Fitting a nanobody to a Knr4/Smi1-like protein

How does a binder cover greasy side chains when serines, charged groups and exposed backbone lie right beside them? Burying the first is favorable, but burying the rest is costly unless they find partners. This is the problem posed by a site on a Knr4/Smi1-like domain-containing protein from an unclassified Variovorax. All structures and binding changes here come from a computer's assessment of predicted interfaces, not from measurement.

Target: MNLEDPFRAVEEWSGCAISQPLRALLSSLGDTTVGDLAHFYAPVDLLERNETYETRTYCPGWLTIGDDGGGSAIVVAPDRWPTAVYLVGHGSMSRADFVEVAEDLREWISSDCSCRFPR

Starting nanobody: QVQLQESGGGLVQPGGSLRLSCAASGRLPNVLILSWFRQAPGKEREFVAVAFVSVGSTFYADSVQGRFTVSRDDAKNTVYLQMNSLKPEDTAVYYCAILQDVNSGNAKVYWGQGTQVTVSS

In silico complex, binder last:
């Protein structure tokens, strides 16, 4: 695999496919914060970030794509499109603690990554 | 700060075509994502199409796949939505939106005002 395809490295590590539209979205965002709160990782950082949070161990089948700057990971099912968006505290990473913040990542970004529910 | 203005809406018969334009005020530096949404009366706003700028990919909602096409003219700071084989269920106000990097990796969303498309006999 060429260094220009960081998504393949994540797929090989995780055993999960990453959909083409999700790859395109993450590549277009790069290392970018949306709405001052949602920080998305550059593709080249995805493997290291997921190794650090141990996503494969705690929520196999999911991918961490960013964080909220307040101790929560942003996670999605990477093989689905559209894909729903979840937050989970870094101290847990457990599926049981996922909080859905959007039904569709595209819609969430278009709403400036705002939380629609009372906290 | 970018301002967006849609145009090209109107009344068309089923099977017809329209091309929507979304023009920006001035240049559009560092645009990451270009999107089209629509909202029919009494319904929630829904996704129609997206262009991921740096990778050059476009994706569409299943309901419009094969009928709608997104394109850009960077010289005119304009995004287009070509809509073919229009159906009554395409009737809605259409909005363009952009996600723009406004400060070294901090991005903000800007919306247009919308343009009405009505598909009716």
């Amino acid at each position: 695999m060429n260094l220009e395809d960081p998504f393949r490295a994540v797929e090989e590590w995780s055993g999960c496919a990453i959909s083409q539209p999700l790859r395109a979205l993450l590549s277009s965002l790069g290392d970018t914060t949306v709405g001052d709160l949602a920080h998305f990782y550059a593709p080249v950082d995805l493997l290291e970030r997921n190794e650090t949070y141990e996503t494969r161990t705690y929520c196999p089948g999911w991918l961490t794509i960013g964080d909220d700057g307040g101790g929560s990971a942003i996670v999605v099912a990477p093989d689905r499109w559209p894909t729903a968006v979840y937050l989970v505290g870094h101290g847990s990473m457990s599926r049981a603690d996922f909080v859905e913040v959007a039904e569709d990542l595209r819609e969430w970004i278009s709403s400036d990554c705002s939380c629609r529910f009372p906290r | 700060q970018v301002q967006l203005q849609e145009s090209g809406g109107g009344l068309v018969q089923p099977g017809g075509s329209l091309r929507l334009s979304c023009a920006a005020s001035g240049r559009l530096p560092n645009v990451l994502i270009l999107s089209w949404f629509r909202q029919a009366p009494g319904k929630e706003r829904e996704f129609v199409a997206v262009a991921f700028v740096s990778v050059g990919s476009t994706f569409y909602a299943d309901s419009v796949q094969g009928r709608f096409t997104v394109s850009r003219d960077d010289a005119k700071n304009t995004v287009y939505l070509q809509m073919n084989s229009l159906k009554p269920e395409d009737t809605a106000v259409y909005y363009c939106a952009i996600l723009q990097d406004v400060n070294s990796g901090n991005a903000k969303v800007y919306w247009g005002q919308g343009t009405q498309v009505t598909v009716s006999s």

Numbering is sequential along each chain, not by an antibody scheme. Substitutions are always in the binder, and each round is compared with the parent sequence, the best design so far.

Problem 1. Binder L32, in CDR1, makes a backbone hydrogen bond to target S28, while V109, in CDR3, lies against target S110 and D112. With L32Y and V109I, is the binder predicted to become less sticky?

Solution. Yes, less sticky. Both positions keep their contacts and Y32 adds target L29 and T32, but binder I33 loses L29 and binder V53 loses its backbone bond to S28. The ring may displace its neighbors.

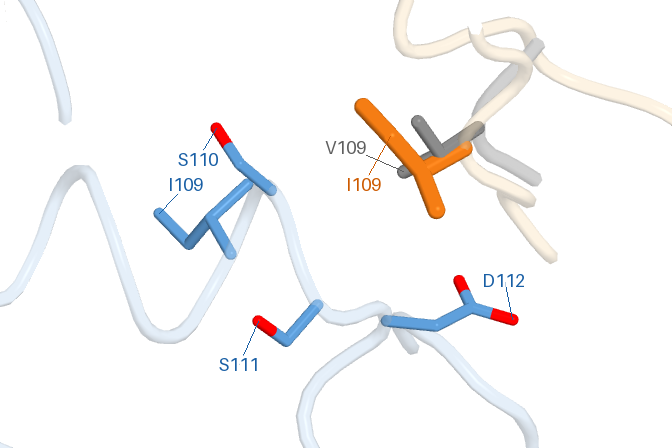
V109I beside target S110 and D112, with the old side chain gray, the new one orange and target residues blue. Dashes in these pictures mark polar contacts in a single prediction; the text follows the consensus of the predictions, so the two can differ.

Problem 2. Binder I33 (CDR1) touches target L29, and V55 (CDR2) touches target A24. Do I33Y and V55F render the modelled binder less effective?

Solution. Yes, far less effective, with no reliable binding arrangement. One or both rings may be too bulky here.

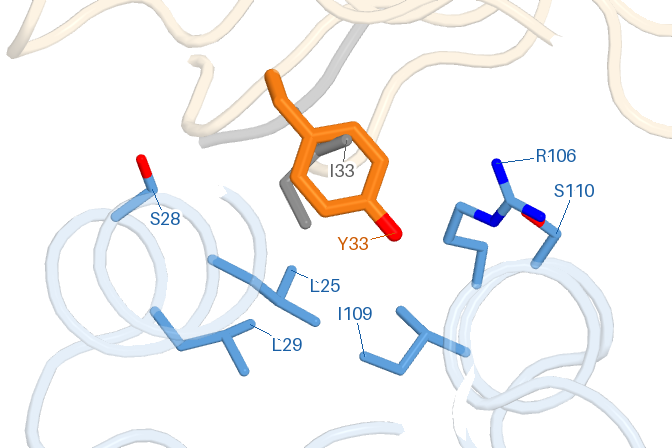
I33Y among target L25, L29 and I109.

Problem 3. Binder F52 (CDR2) covers target A24, L25 and S28, while V109 meets target S110 and D112. Would F52T with V109T be a step backward?

Solution. Yes, predicted binding worsens greatly, and the binder's placement becomes uncertain. Small, polar threonine probably cannot replace a ring against the helix, though V109T may contribute.

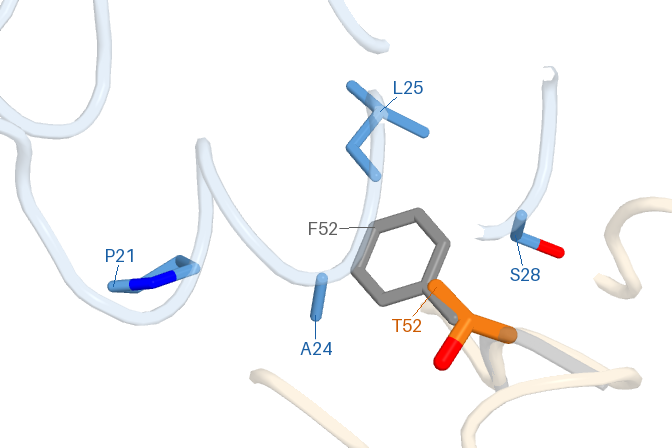
F52T facing target A24, L25 and S28.

Problem 4. Binder I33 contacts target L29, and F59 (CDR2) rests on target P21 and A24. Does the I33T, F59I variant gain or lose affinity?

Solution. It loses much predicted affinity, and no dependable complex emerges. Both side chains shrink, plausibly leaving nonpolar surface uncovered.

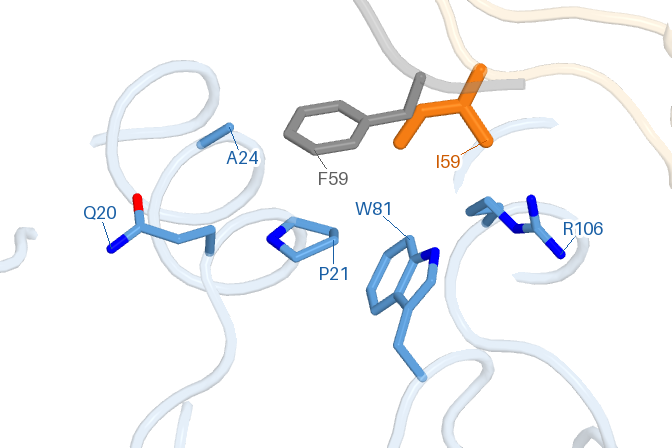
F59I near target Q20, P21 and A24.

Problem 5. Binder L32 bonds through its backbone to target S28, and L99 (CDR3) nestles against target V34 and I109. With L32M and L99E, does the binder become less sticky?

Solution. Yes, far less sticky in the prediction, which cannot place it confidently. Burying glutamate's charge among hydrocarbons is the likelier cause, although this round does not isolate it.

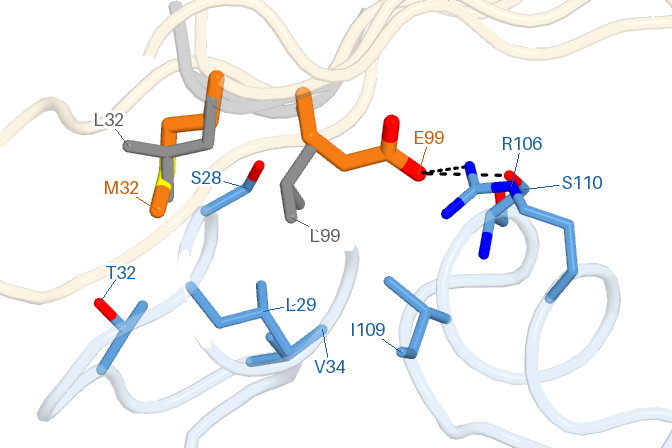
L99E and L32M with target S28, L29, V34 and I109.

Problem 6. In CDR3, binder N106 grazes target T33, and K108 forms a salt bridge with target D36. Do N106R and K108R render the binder less effective?

Solution. No, it is predicted to be more effective, and both substitutions enter the parent sequence. Binder R108 keeps the salt bridge, lies against target G35 and hydrogen-bonds to its backbone, while binder R106 only brushes target T33 and D36. Arginine's broad, donor-rich tip at 108 may explain the gain, but either substitution could contribute.

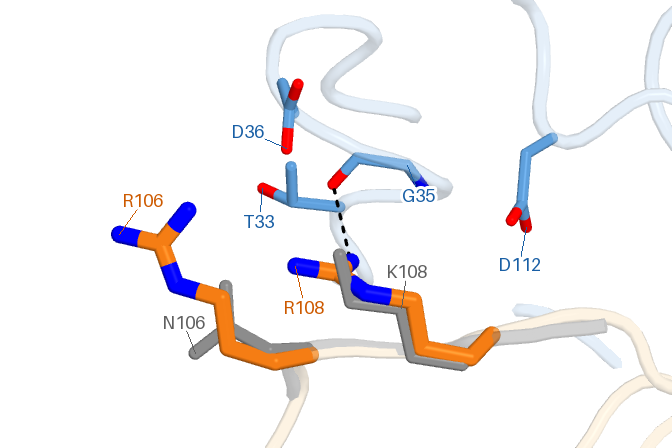
K108R and N106R near target T33, G35 and D36.

Problem 7. Binder I33 touches target L29, and F59 now spans target Q20, P21 and A24. Would I33M with F59W be a step backward?

Solution. Yes, computed binding worsens. M33 trades L29 for target I109, and W59 keeps Q20 and P21 but leaves A24. In this combination, the new side chains seem to shift coverage without extending it.

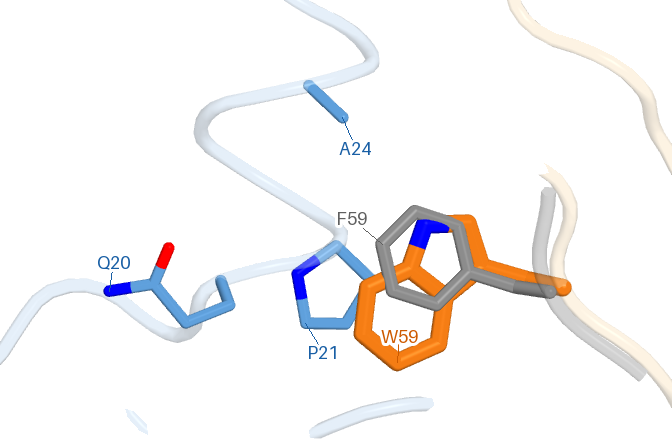
F59W beside target Q20, P21 and A24.

Problem 8. Binder F52 covers target A24, L25 and S28, and F59 covers target Q20, P21 and A24. Explain whether the F52M, F59R variant gains or loses affinity.

Solution. It loses predicted affinity heavily, leaving no trustworthy structure. Flexible chains, one of them charged, probably replace the flat rings poorly.

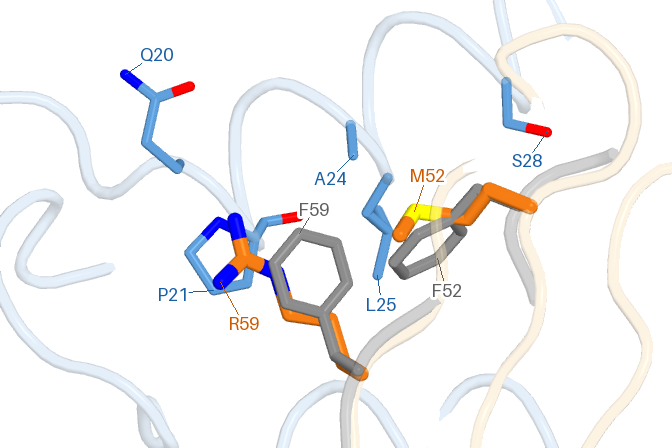
F52M and F59R overlaid on the parent's pose, near target P21, A24 and L25.

Problem 9. Binder L32 has its backbone bond to target S28, and S54 (CDR2) skims target S27 and S28. With L32Y and S54W, does the binder become less sticky?

Solution. Yes, it is expected to be far less sticky, and its position is unresolved. Large rings may crowd this end of the helix.

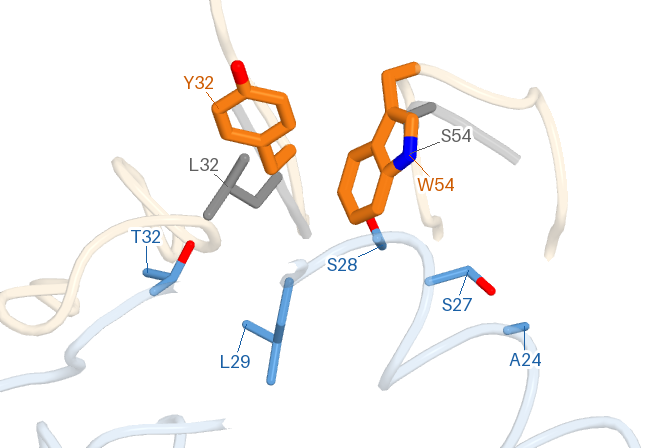
S54W and L32Y overlaid on the parent's pose, near target S27, S28 and L29.

Problem 10. Binder F52 and F59 together cover target Q20, P21, A24, L25 and S28. Do F52L and F59Y render the binder less effective?

Solution. Yes, less effective in the model. L52 retains that position's partners, but Y59 loses Q20 and binder V55 parts from target S27. The fit along the helix appears looser.

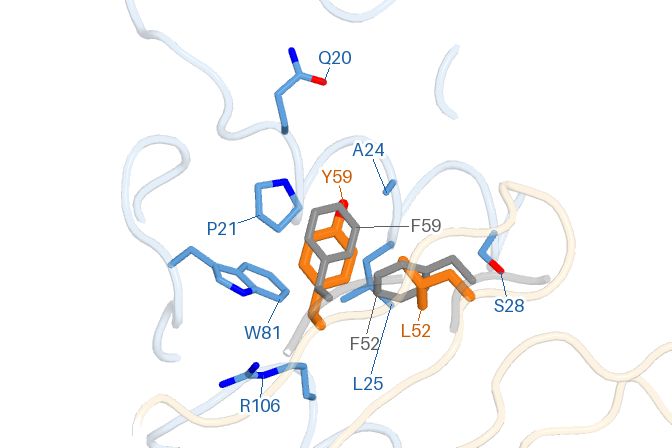
F52L and F59Y along target Q20, P21, A24, L25 and S28.

Problem 11. Binder F52 still meets target A24, L25 and S28, and F59 meets target Q20, P21 and A24. Would F52Y with F59W be a step backward?

Solution. No, a predicted step forward, and both join the parent sequence. The partners are unchanged, so contacts alone do not explain it. Larger aromatics may cover the same surface more fully, although W59's appearance in the setback of round 7 suggests that its company matters.

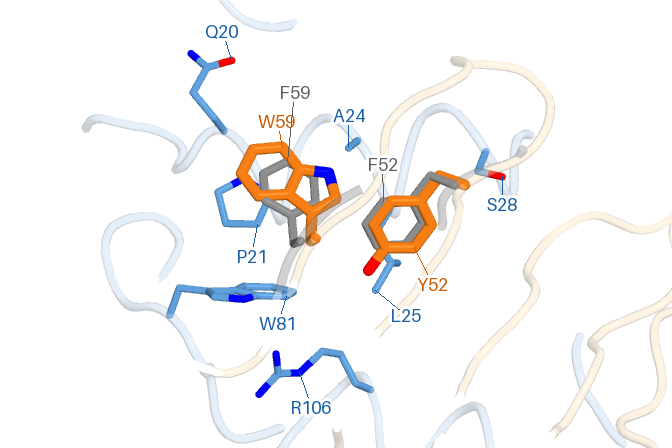
F52Y and F59W along target Q20, P21, A24, L25 and S28.

Problem 12. Binder L32 bonds to target S28, and R108 engages target G35 and D36. Does the L32F, R108K variant gain or lose affinity?

Solution. It loses a great deal of computed affinity and has no convincing bound arrangement. Lysine keeps the charge but may forfeit the bond to G35, and a ring at 32 may again crowd its neighbors.

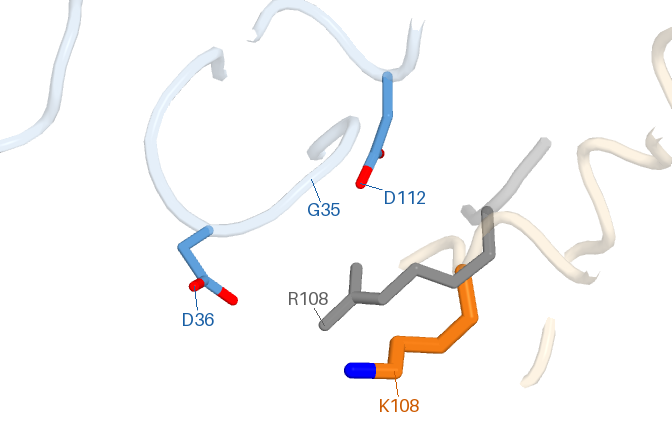
R108K near target G35, D36 and D112.

Problem 13. Binder L32 offers a backbone bond to target S28, and I33 touches target L29. With L32I and I33M, does the binder become less sticky?

Solution. No, it is predicted to become stickier, and both are carried forward. I32 keeps the bond and adds L29, M33 spans target L25, L29 and I109, and binder framework R45 gains a hydrogen bond to target S110. Since M33 reached only I109 in round 7, its fit probably depends on the surrounding residues.

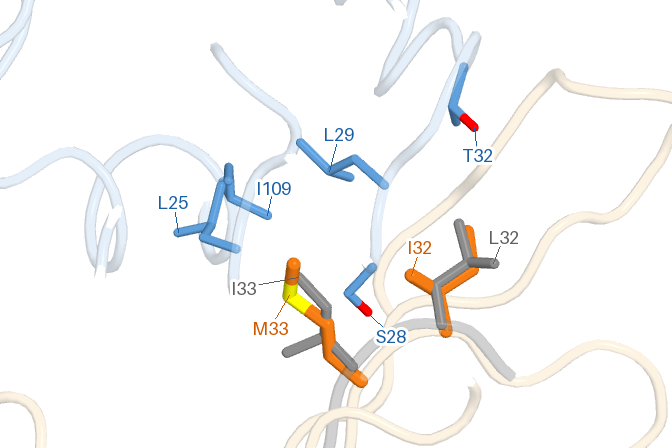
I33M and L32I among target L25, S28, L29 and I109.

Problem 14. Binder S57 (CDR2) scarcely reaches target A24, while R108 holds target G35 and D36. Do S57Y and R108E render the binder less effective?

Solution. Yes, far less effective by prediction. Y57 gains target Q20, P21 and A24, but E108 abandons G35 and D36 and only grazes target D112. Among other shifts, binder M33 loses target L29, and binder F37 loses target E107 and S110. Repulsion between glutamate and the aspartates plausibly outweighs the added packing.

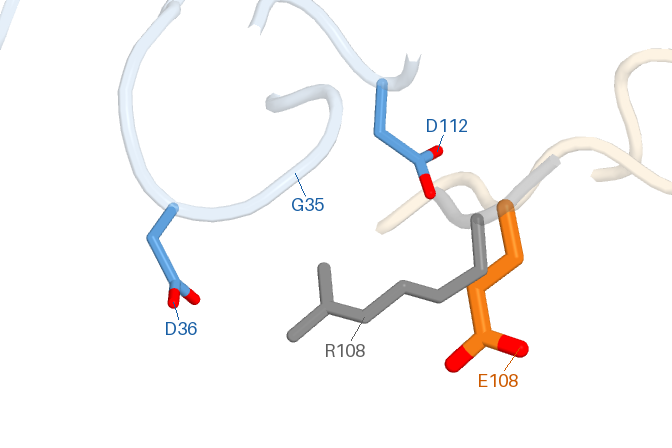
R108E near target G35, D36 and D112.

Problem 15. Binder Y52 lies on target A24, L25 and S28, and W59 on target Q20, P21 and A24. Would Y52V with W59F be a step backward?

Solution. Yes, modelled binding worsens sharply, with no credible placement. Both side chains shrink, and valine especially seems too short to cover the helix.

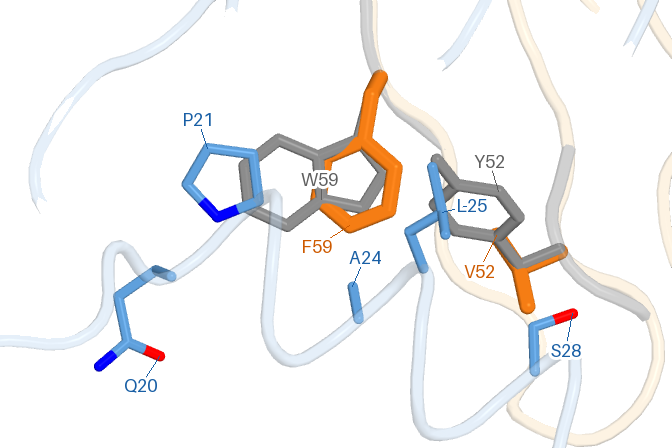
W59F and Y52V overlaid on the parent's pose, near target P21, A24 and L25.

Problem 16. Binder I32 contacts target S28 and L29, and S54 brushes target S27 and S28. Explain whether the I32Q, S54Y variant gains or loses affinity.

Solution. It loses predicted affinity. Q32 keeps the backbone bond but exchanges L29 packing for a hydrogen bond to target T32, while Y54 merely skims S28. Binder M33 loses target L25 and I109, suggesting that the new bond does not repay the lost hydrophobic contact.

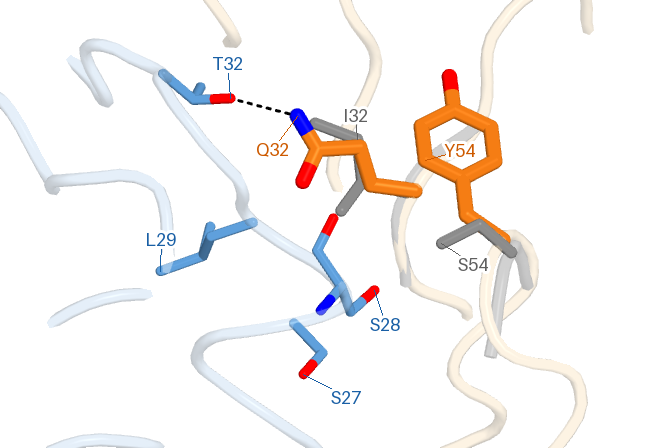
I32Q and S54Y near target S27, S28, L29 and T32.

Problem 17. Binder Y52 covers target A24, L25 and S28, and S54 lightly touches target S27 and S28. With Y52F and S54A, does the binder become less sticky?

Solution. Yes, far less sticky in the model. F52 keeps the same partners and A54 settles against S28, yet binder M33 loses target L25 and L29, and binder R45 loses its bond to target S110. Each substitution removes a hydroxyl that may help position the loops, but the local contacts do not explain so large a drop.

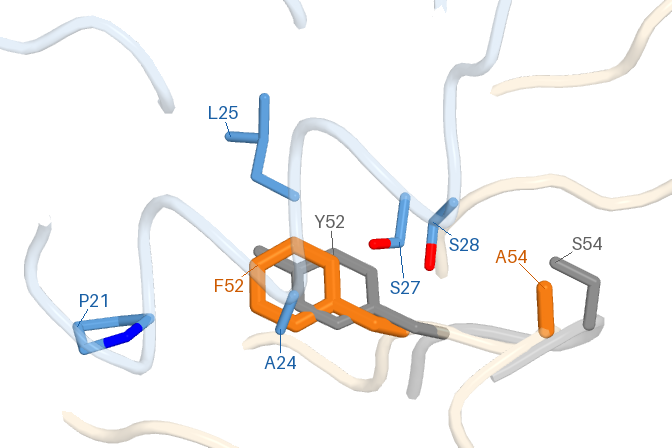
Y52F and S54A beside target A24, L25, S27 and S28.

Problem 18. Binder S54 hardly touches target S27 and S28, and S57 just reaches target A24. Do S54Y and S57I render the binder less effective?

Solution. Yes, it is predicted to be far less effective. Y54 now presses on S28 and I57 on A24, so the contacts offer no explanation. The serines may favor a useful CDR2 shape.

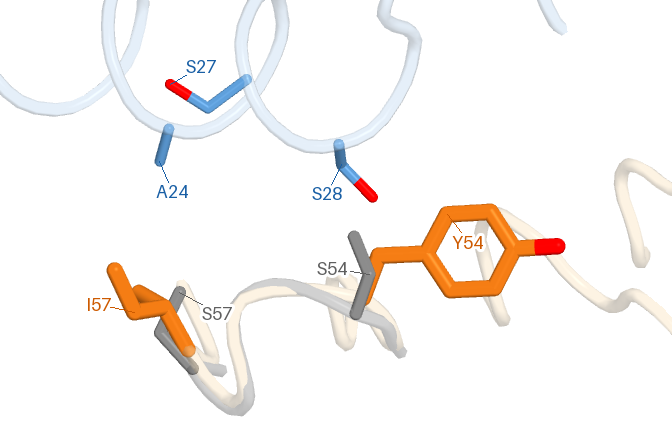
S54Y and S57I facing target A24, S27 and S28.

Problem 19. Binder Y52 rests on target A24, L25 and S28, and V109 on target S110 and D112. Would Y52R with V109I be a step backward?

Solution. Yes, predicted binding worsens greatly, and no reliable complex results. Arginine probably suits this largely nonpolar patch poorly, though V109I may share the blame.

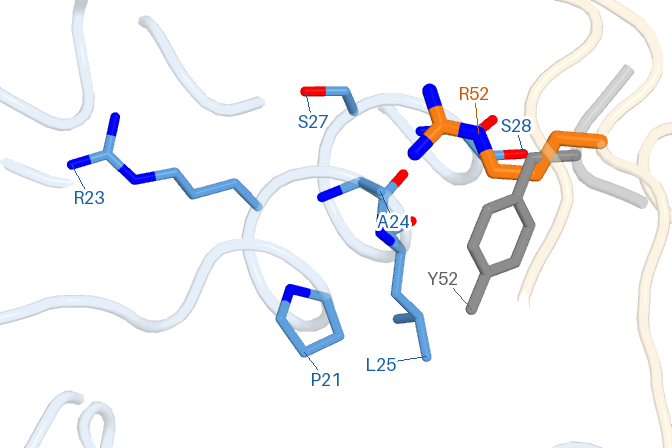
Y52R overlaid on the parent's pose, near target R23, A24, L25 and S28.

The best design is the parent sequence from round 13. It carries L32I, I33M, F52Y, F59W, N106R and K108R, and is predicted to bind far better than the start.

Final nanobody: QVQLQESGGGLVQPGGSLRLSCAASGRLPNVIMLSWFRQAPGKEREFVAVAYVSVGSTWYADSVQGRFTVSRDDAKNTVYLQMNSLKPEDTAVYYCAILQDVNSGRARVYWGQGTQVTVSS

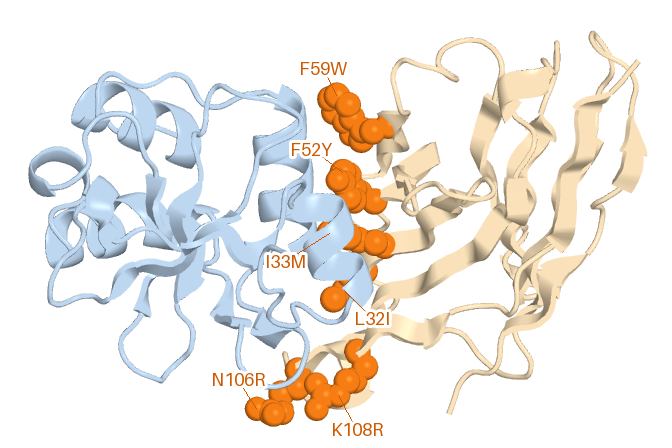
The final complex, with the target pale blue, the binder pale orange and side chains that differ from the start as orange spheres.

What does this target want? Because substitutions came in pairs, single-position preferences remain inferences. The predictions favor large aromatics, binder Y52 and W59, along the target helix from Q20 to S28, and nonaromatic hydrophobic residues, binder I32 and M33, at the patch formed by target L25, L29 and I109. They favor arginine at binder 108, facing target G35 and D36.

The favored design also retains binder L99 against target V34 and I109, the backbone pairing of binder G105 and A107 along target T33 to G35, and binder V109 by target S110 and D112. The binder's framework residues F37, R45, F47 and W111 cover the target helix from R106 to S110.

The predictions disfavor variants with rings at binder 32 or 33, nonaromatic residues at 52 or 59, glutamate at 99 or 108, or replacements for the serines at 54 and 57, even where these add new contacts.